How does an antibody grip a surface where greasy and aromatic side chains sit among charges and exposed backbone groups? It has to cover the first kind without stripping water from the others and leaving them unpaired. That is the problem posed by the helices and loops of our target, an antitoxin Xre/MbcA/ParS-like toxin-binding domain-containing protein from Vibrionaceae.

Here is the target: MYAEQLVSLGLVKKGQVINQDTELDIIRHGLSVKHARKVMKDMAMSSGEWVGLIGLSPRSLQRKSDTDLLTPSQSEKTLAIRRVVDLAVDYYGSRPVALDWLKTPQVAFGGKAAVDYLDTNTGIQYVETILNRLMHGMTA

And here is our starting antibody Fv: VH: QVQLQESGAGLVKPSETLSLTCGVAGGSISDHAWSWIRQPPGKGLEWIGEIPLLAPPLYNPSLKSRVTISVDTSKSQFSLKLSSVTAADTAVYYCARALVRRRRNLAYDYWGQGTLVTVSS VL: DIQMTQSPSILSASVGDRVTITCRASQSIYKRLAWYQQKPGKAPTLVIYDVSKLHSGVPSRFSGTESGTEFTLTISSLQPDDFATYYCQQSSGGTVTFGQGTKLEIK

A model of the two together, with the target as the first chain:
């Protein structure tokens, strides 16, 4: 994840030293519910959509305060999904267009949408593979 | 050398559907993104839309409700349908091959010769 | 929606002149810019892509530069074959937009 993205999410301070362990330390500590909501809002996801992707129930979310922490596993998944979305935004040069791509059924995903693959690490890796092929002008 | 050739009716009645096909020779239709671009007589270029093979089509927002672009890889063809046409849709219609760079950064390196479609009673 | 404002609309010049044509994008387009040449009755042909990269077979007298959201096509020494209409084109934001064109004609 790029340093400016971490700053924009409020996960590091502007001018903070960023090294190879910075994201690992964030994940191991756990994202706050506040930070996770910002990540998913930036992706135009409802609470119902992103809780289902990261293995959290809507009821569990309602009981959490903004300062409560997600597990390391939920935190890693949240940031991985954000990285996939950021890759699509970089490709299109537009967040709304990238989000539409993510939600549109297509042949590359067996008639499903890319978002339908984001609930597993294998699915996230497949969406990244498709995006990398788009970025380099390659087909299947 | 890649060659593109538009085909279809040159005269279309108002309210009907404009339908064009672009034949692609000398290259693989699966390796690029393909677009339709039009030019009203004496005017500038207007992008209609594109079809990349790993993403859904994208369309000009002003035309989106009336436009369908599709590809038939077995025939090396892609097509344009534009419904509910008016005199404002009279133009030379081009098909074009987009080189996709590291990002969606489109440059059209091959164009068909263009076909005039007139919308008239 | 990203607009491309191209100027001038008409440019009169002589063989040997250095000419410039500009396009301004209404927002950042992140180098998603190309230039085309079109002669009457013909399809456009690609001149420059990625702001500044010459397409295969295009003479080195053509060049492209950028400053912020302003993009410039330059022909360093105009030749008879260069008299045509020129269009800039952006491909950011999930759309493609062309400038309205610059007609380059013999003075």
């Amino acid at each position: 994840m790029y340093a400016e993205q971490l700053v924009s999410l409020g996960l590091v301070k502007k001018g903070q030293v960023i090294n190879q362990d910075t994201e690992l330390d964030i994940i191991r500590h756990g994202l706050s519910v506040k930070h996770a909501r910002k990540v998913m809002k930036d992706m135009a996801m409802s609470s119902g959509e992103w809780v289902g992707l990261i293995g959290l129930s809507p009821r569990s979310l309602q009981r959490k305060s903004d300062t409560d922490l997600l597990t390391p596993s939920q935190s890693e998944k949240t940031l991985a999904i954000r990285r996939v979305v950021d890759l699509a935004v970089d490709y299109y040069g537009s967040r709304p267009v990238a989000l539409d791509w993510l939600k549109t059924p297509q042949v590359a995903f067996g008639g499903k949408a890319a978002v339908d693959y984001l609930d597993t690490n294998t699915g996230i890796q497949y969406v990244e593979t498709i995006l990398n092929r788009l970025m380099h002008g390659m087909t299947a | 050398q890649v060659q593109l050739q538009e085909s279809g009716a040159g005269l279309v009645k108002p309210s009907e559907t404009l339908s064009l096909t672009c034949g692609v020779a000398g290259g693989s239709i699966s390796d690029h993104a393909w677009s339709w671009i039009r030019q009203p007589p004496g005017k500038g270029l207007e992008w209609i839309g594109e079809i990349p093979l790993l993403a859904p089509p994208l369309y000009n927002p002003s035309l989106k409700s009336r436009v369908t672009i599709s590809v038939d890889t077995s025939k090396s063809q892609f097509s344009l349908k534009l419904s509910s046409v008016t005199a404002a849709d009279t133009a030379v219609y081009y098909c074009a091959r987009a080189l996709v760079r590291r990002r969606r950064n489109l440059a059209y390196d091959y164009w068909g010769q263009g076909t005039l479609v007139t919308v008239s009673s | 929606d990203i607009q491309m404002t191209q100027s001038p609309s008409i440019l009169s010049a002589s063989v040997g002149d250095r000419v410039t044509i500009t396009c301004r994008a209404s927002q950042s387009i992140y180098k998603r810019l190309a230039w085309y040449q079109q002669k009457p009755g013909k399809a456009p042909t690609l001149v420059i892509y990625d702001v500044s990269k010459l397409h295969s077979g295009v003479p080195s007298r053509f060049s492209g530069t950028e400053s912020g959201t302003e993009f410039t096509l330059t022909i360093s020494s105009l030749q008879p074959d260069d008299f045509a209409t020129y269009y800039c084109q952006q491909s950011s934001g999930g759309t493609v937009t062309f400038g309205q064109g610059t007609k380059l004609e013999i003075k």

Numbering runs sequentially along each chain, without an antibody scheme. All structures and binding effects here are computed, and none has been tested in the laboratory.

At the outset, heavy-chain CDR-H2 lies against target residues including Y92, Q106 and L134, while CDR-H3 meets target D90 through Y92 and G137. The light chain adds hydrogen bonds to the target backbone. Each mutant is made from the best design so far, the incumbent, and compared with it.

We begin with heavy-chain R102→Y, in CDR-H3, which ranks better and becomes the incumbent. The arginine only grazes target M135 and H136, whereas the tyrosine settles against M135, and neighbouring heavy-chain R103 gains contact with target Y91. An aromatic face probably suits the methionine better than a flexible, charged chain does.

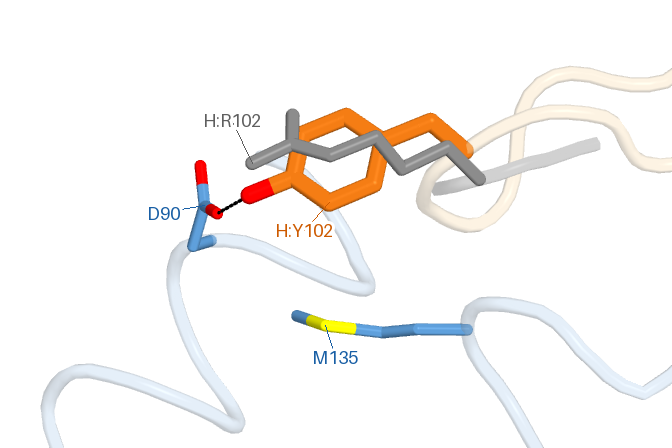
Heavy-chain R102→Y near target D90 and M135, with the old side chain gray, the new one orange and target residues blue. Each close-up shows one of several predicted models, with close polar atoms joined by dashes; the text goes by what most predictions agree on, which may be fewer bonds.

Heavy-chain L54→S, in CDR-H2, is predicted to diminish binding, so leucine stays. Leucine rests on target R133 and L134; serine merely brushes Q106, I130 and L134. Contacts shift elsewhere too, with gains and a loss, but the likely cost is that a small polar group cannot cover this largely hydrophobic stretch of helix.

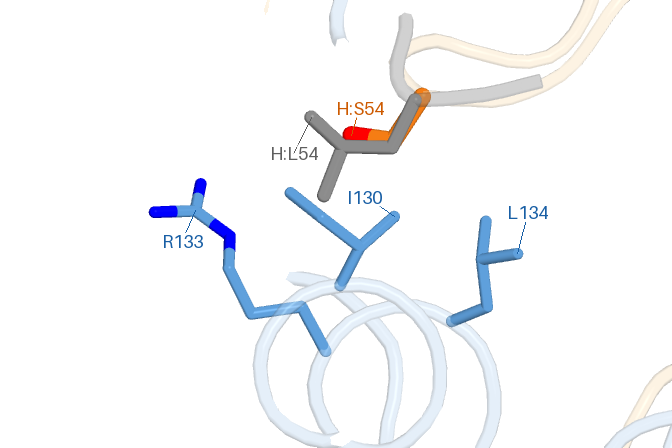
Heavy-chain L54→S beside target I130, R133 and L134.

With heavy-chain R104→W, in CDR-H3, the mutant ranks far worse and is dropped. The arginine lies along target Y91 and Y92, with a backbone-to-backbone hydrogen bond to Y91. The mutant cannot be placed reliably on the target, so we have no new contacts to inspect. Perhaps a rigid indole cannot follow the path of the slender arginine.

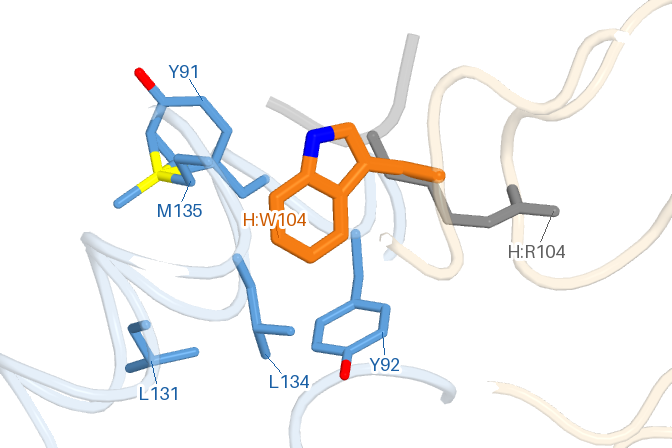
Heavy-chain R104→W with target Y91, Y92, L131, L134 and M135.

Next door, heavy-chain R103→Y is far less likely to bind, by the model, and the incumbent stands. This arginine forms a salt bridge with target D90 and also leans on Y91 and M135. The tyrosine mutant's binding geometry is uncertain, but a neutral ring cannot replace the charge pair, which plausibly accounts for the loss.

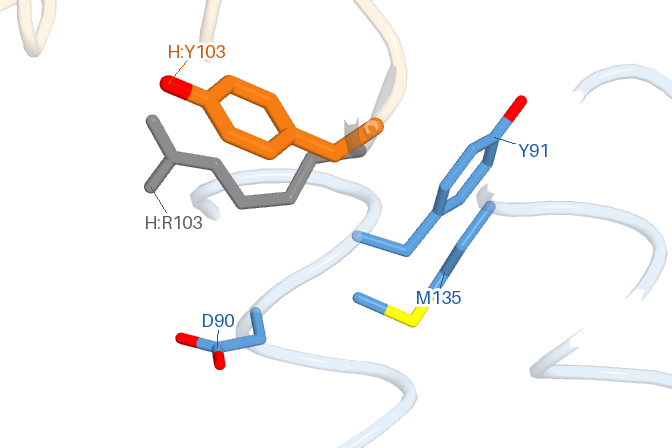
Heavy-chain R103→Y with target D90, Y91 and M135.

What about a small side chain, heavy-chain R104→V? The predicted effect is strongly negative, and arginine remains. Again no dependable complex emerges. Valine is presumably too short to reproduce the contacts with target Y91 and Y92. Since both a bulky and a compact hydrophobe fare badly, arginine's reach, flexibility or charge seems to matter.

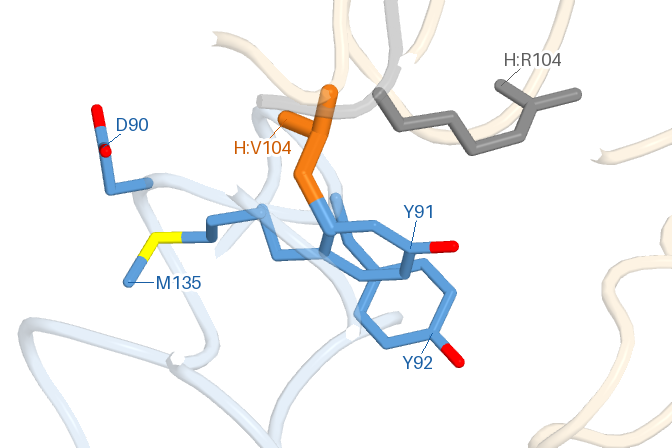
Heavy-chain R104→V with target D90, Y91, Y92 and M135.

In CDR-H1 we have heavy-chain A33→I, and the modelled interface improves, so this substitution is carried forward. Alanine skims target M138, while isoleucine skims Y91, and heavy-chain P56 now meets target W101. The larger side chain may help seat the neighbouring loops, though such light contacts do not really explain the gain.

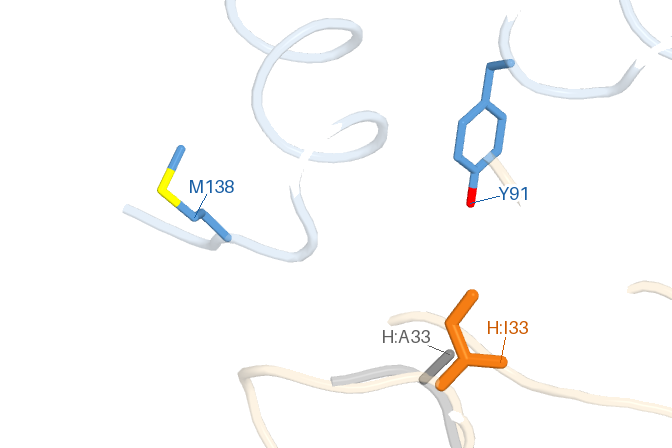
Heavy-chain A33→I near target Y91 and M138.

Back in CDR-H3, heavy-chain Y102→L ranks worse, and we keep the tyrosine. In the incumbent, its ring covers target M135 and H136. Leucine instead makes a backbone hydrogen bond to M135, and heavy-chain V100 picks up contact there, but heavy-chain R103 loses both its backbone bond and its packing with that methionine. With tyrosine ahead of both arginine and leucine, the flat ring appears to offer more than hydrophobicity alone.

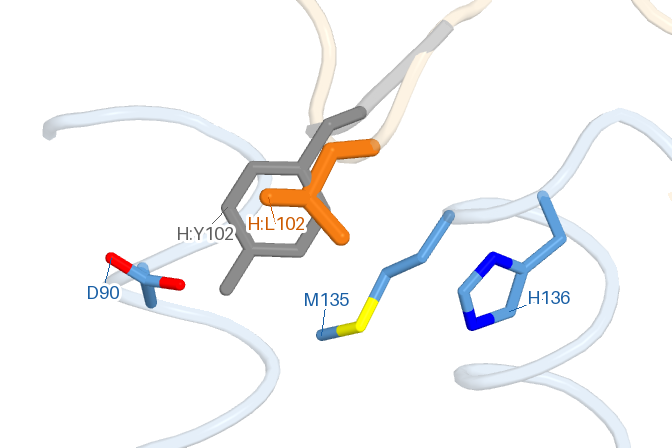
Heavy-chain Y102→L near target D90, M135 and H136.

Heavy-chain V100→L, in the same loop, is predicted to diminish binding sharply and is set aside. Valine sits against target G137, where the absence of a side chain allows a close approach. The leucine mutant has no trustworthy placement, so crowding by the longer side chain is only a reasonable guess.

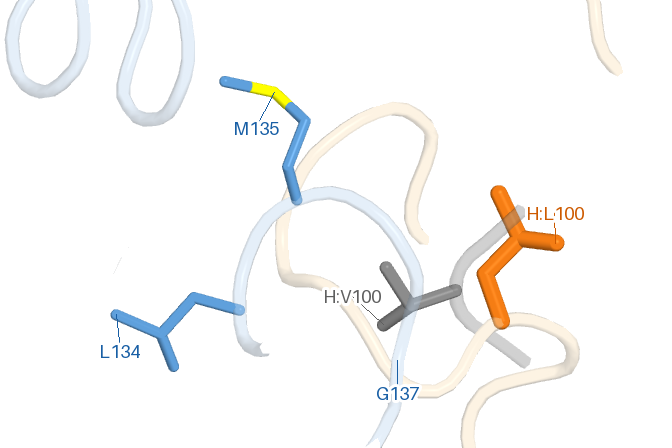
Heavy-chain V100→L, laid onto the earlier design's pose, with target L134, M135 and G137.

For heavy-chain S30→Y, in CDR-H1, the predicted effect is neutral, and serine stays. It has only a glancing contact with target T139 in the incumbent, and tyrosine finds no lasting partner. This position seems too peripheral for a ring to help.

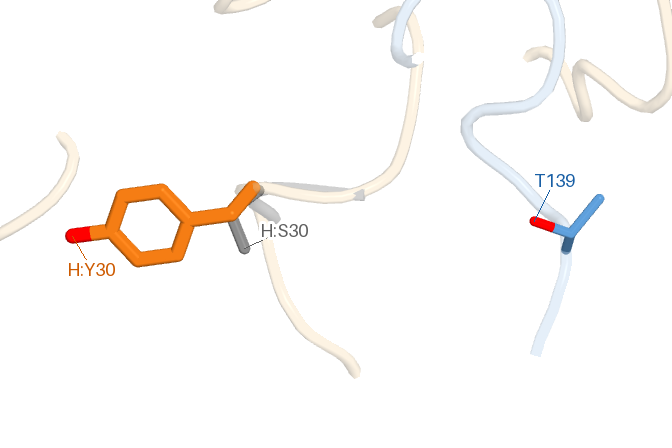
Heavy-chain S30→Y near target T139.

Now an isomer swap in CDR-H2, heavy-chain L58→I: the modelled interface deteriorates, and leucine is retained. Both side chains press against target Y92, so the contacts leave the difference unexplained. Branching closer to the backbone may simply fit the ring less well.

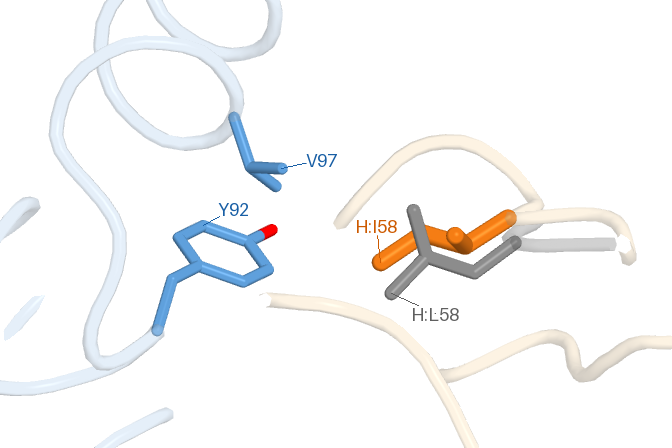
Heavy-chain L58→I beside target Y92 and V97.

Heavy-chain R101→V, in CDR-H3, ranks about the same, leaving the incumbent in place. The arginine hardly reaches target M135 and H136, and valine makes no consistent contact. Unlike heavy-chain R103 and R104, this arginine appears to contribute little, a reminder to judge each charge by its partners.

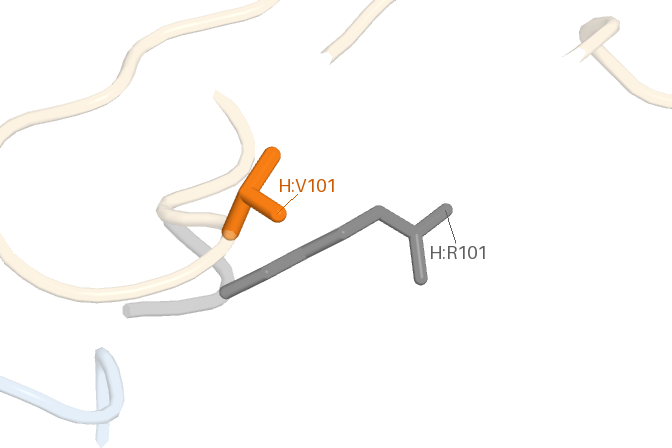
Heavy-chain R101→V, with no target residue close enough to be drawn.

Over in CDR-L3, light-chain G93→D leaves predicted binding essentially unchanged and is not adopted. The backbone hydrogen bond to target Y92 survives, and aspartate adds a hydrogen bond to target S94. That extra bond may only repay the cost of taking water away from a carboxylate.

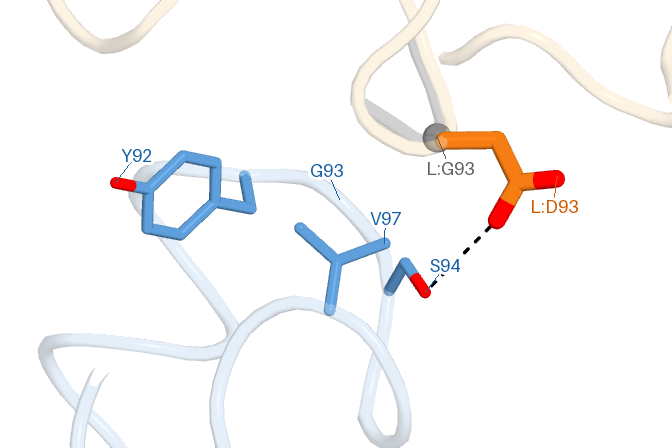
Light-chain G93→D with target Y92, G93, S94 and V97.

Heavy-chain P52→N, in CDR-H2, is predicted to boost binding and gives us a new incumbent. Proline has no persistent contact with the target, whereas asparagine nestles against M138. Heavy-chain L54 also gains a backbone hydrogen bond to target W101 and packing against I130 and M138, although heavy-chain A55 lets go of target L134. Releasing proline's constraint may allow the loop to settle more closely.

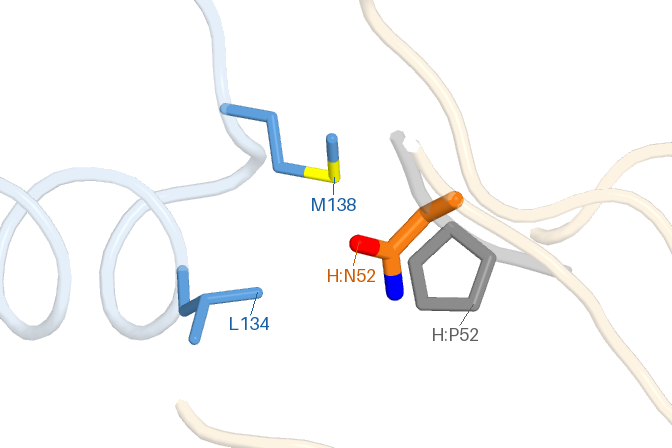
Heavy-chain P52→N near target L134 and M138.

With light-chain R32→N, in CDR-L1, the mutant is about as likely to bind, by the model, and arginine stays. Its hydrogen bonds to the backbone of target D90 and Y91 disappear, and the shorter asparagine establishes nothing in their place. Those bonds apparently bring little net benefit, perhaps because water serves equally well.

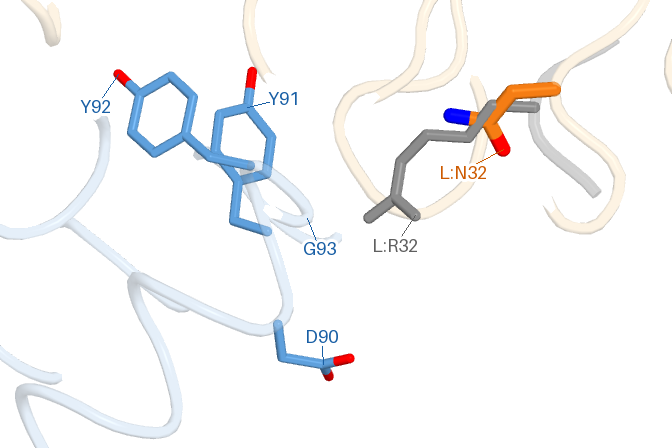
Light-chain R32→N with target D90, Y91, Y92 and G93.

Returning to CDR-H2, heavy-chain N52→I has a negative predicted effect, so asparagine is kept. Isoleucine contacts target L134 in place of M138, and heavy-chain L54 loses its backbone bond to target W101 and its contact with M138. Removing proline therefore seems insufficient: asparagine's shape or polarity probably supports the loop arrangement.

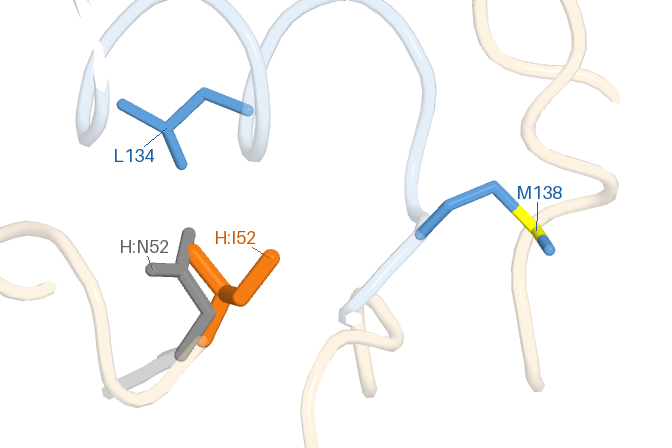
Heavy-chain N52→I near target L134 and M138.

The best design of the series carries heavy-chain A33→I, P52→N and R102→Y, with the light chain unchanged. It ranks far better than the start, and its interface is predicted with confidence.

Here is its sequence: VH: QVQLQESGAGLVKPSETLSLTCGVAGGSISDHIWSWIRQPPGKGLEWIGEINLLAPPLYNPSLKSRVTISVDTSKSQFSLKLSSVTAADTAVYYCARALVRYRRNLAYDYWGQGTLVTVSS VL: DIQMTQSPSILSASVGDRVTITCRASQSIYKRLAWYQQKPGKAPTLVIYDVSKLHSGVPSRFSGTESGTEFTLTISSLQPDDFATYYCQQSSGGTVTFGQGTKLEIK

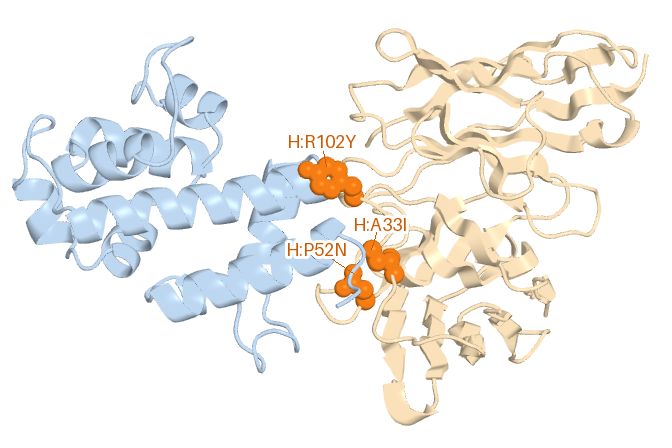
The whole final complex, with the target pale blue, the binder pale orange and side chains that differ from the start as orange spheres.

So what does this target want? In heavy-chain CDR-H3, the predictions favor an arginine at 103 to pair with target D90, another at 104 to lie along Y91 and Y92, a tyrosine at 102 over M135 and H136, and a compact valine at 100 against G137. In CDR-H2, they favor leucine at 54 on target I130, R133 and L134, leucine at 58 on Y92, and asparagine at 52 beside M138. Isoleucine is preferred to alanine at heavy-chain 33, for less obvious reasons.

The substitutions at heavy-chain 30 and 101 and light-chain 32 and 93 make little predicted difference. What the predictions warn against is replacing the two engaged heavy-chain arginines, trading heavy-chain L54 for a small polar residue, or assuming that valine, leucine and isoleucine are interchangeable where the fit is close.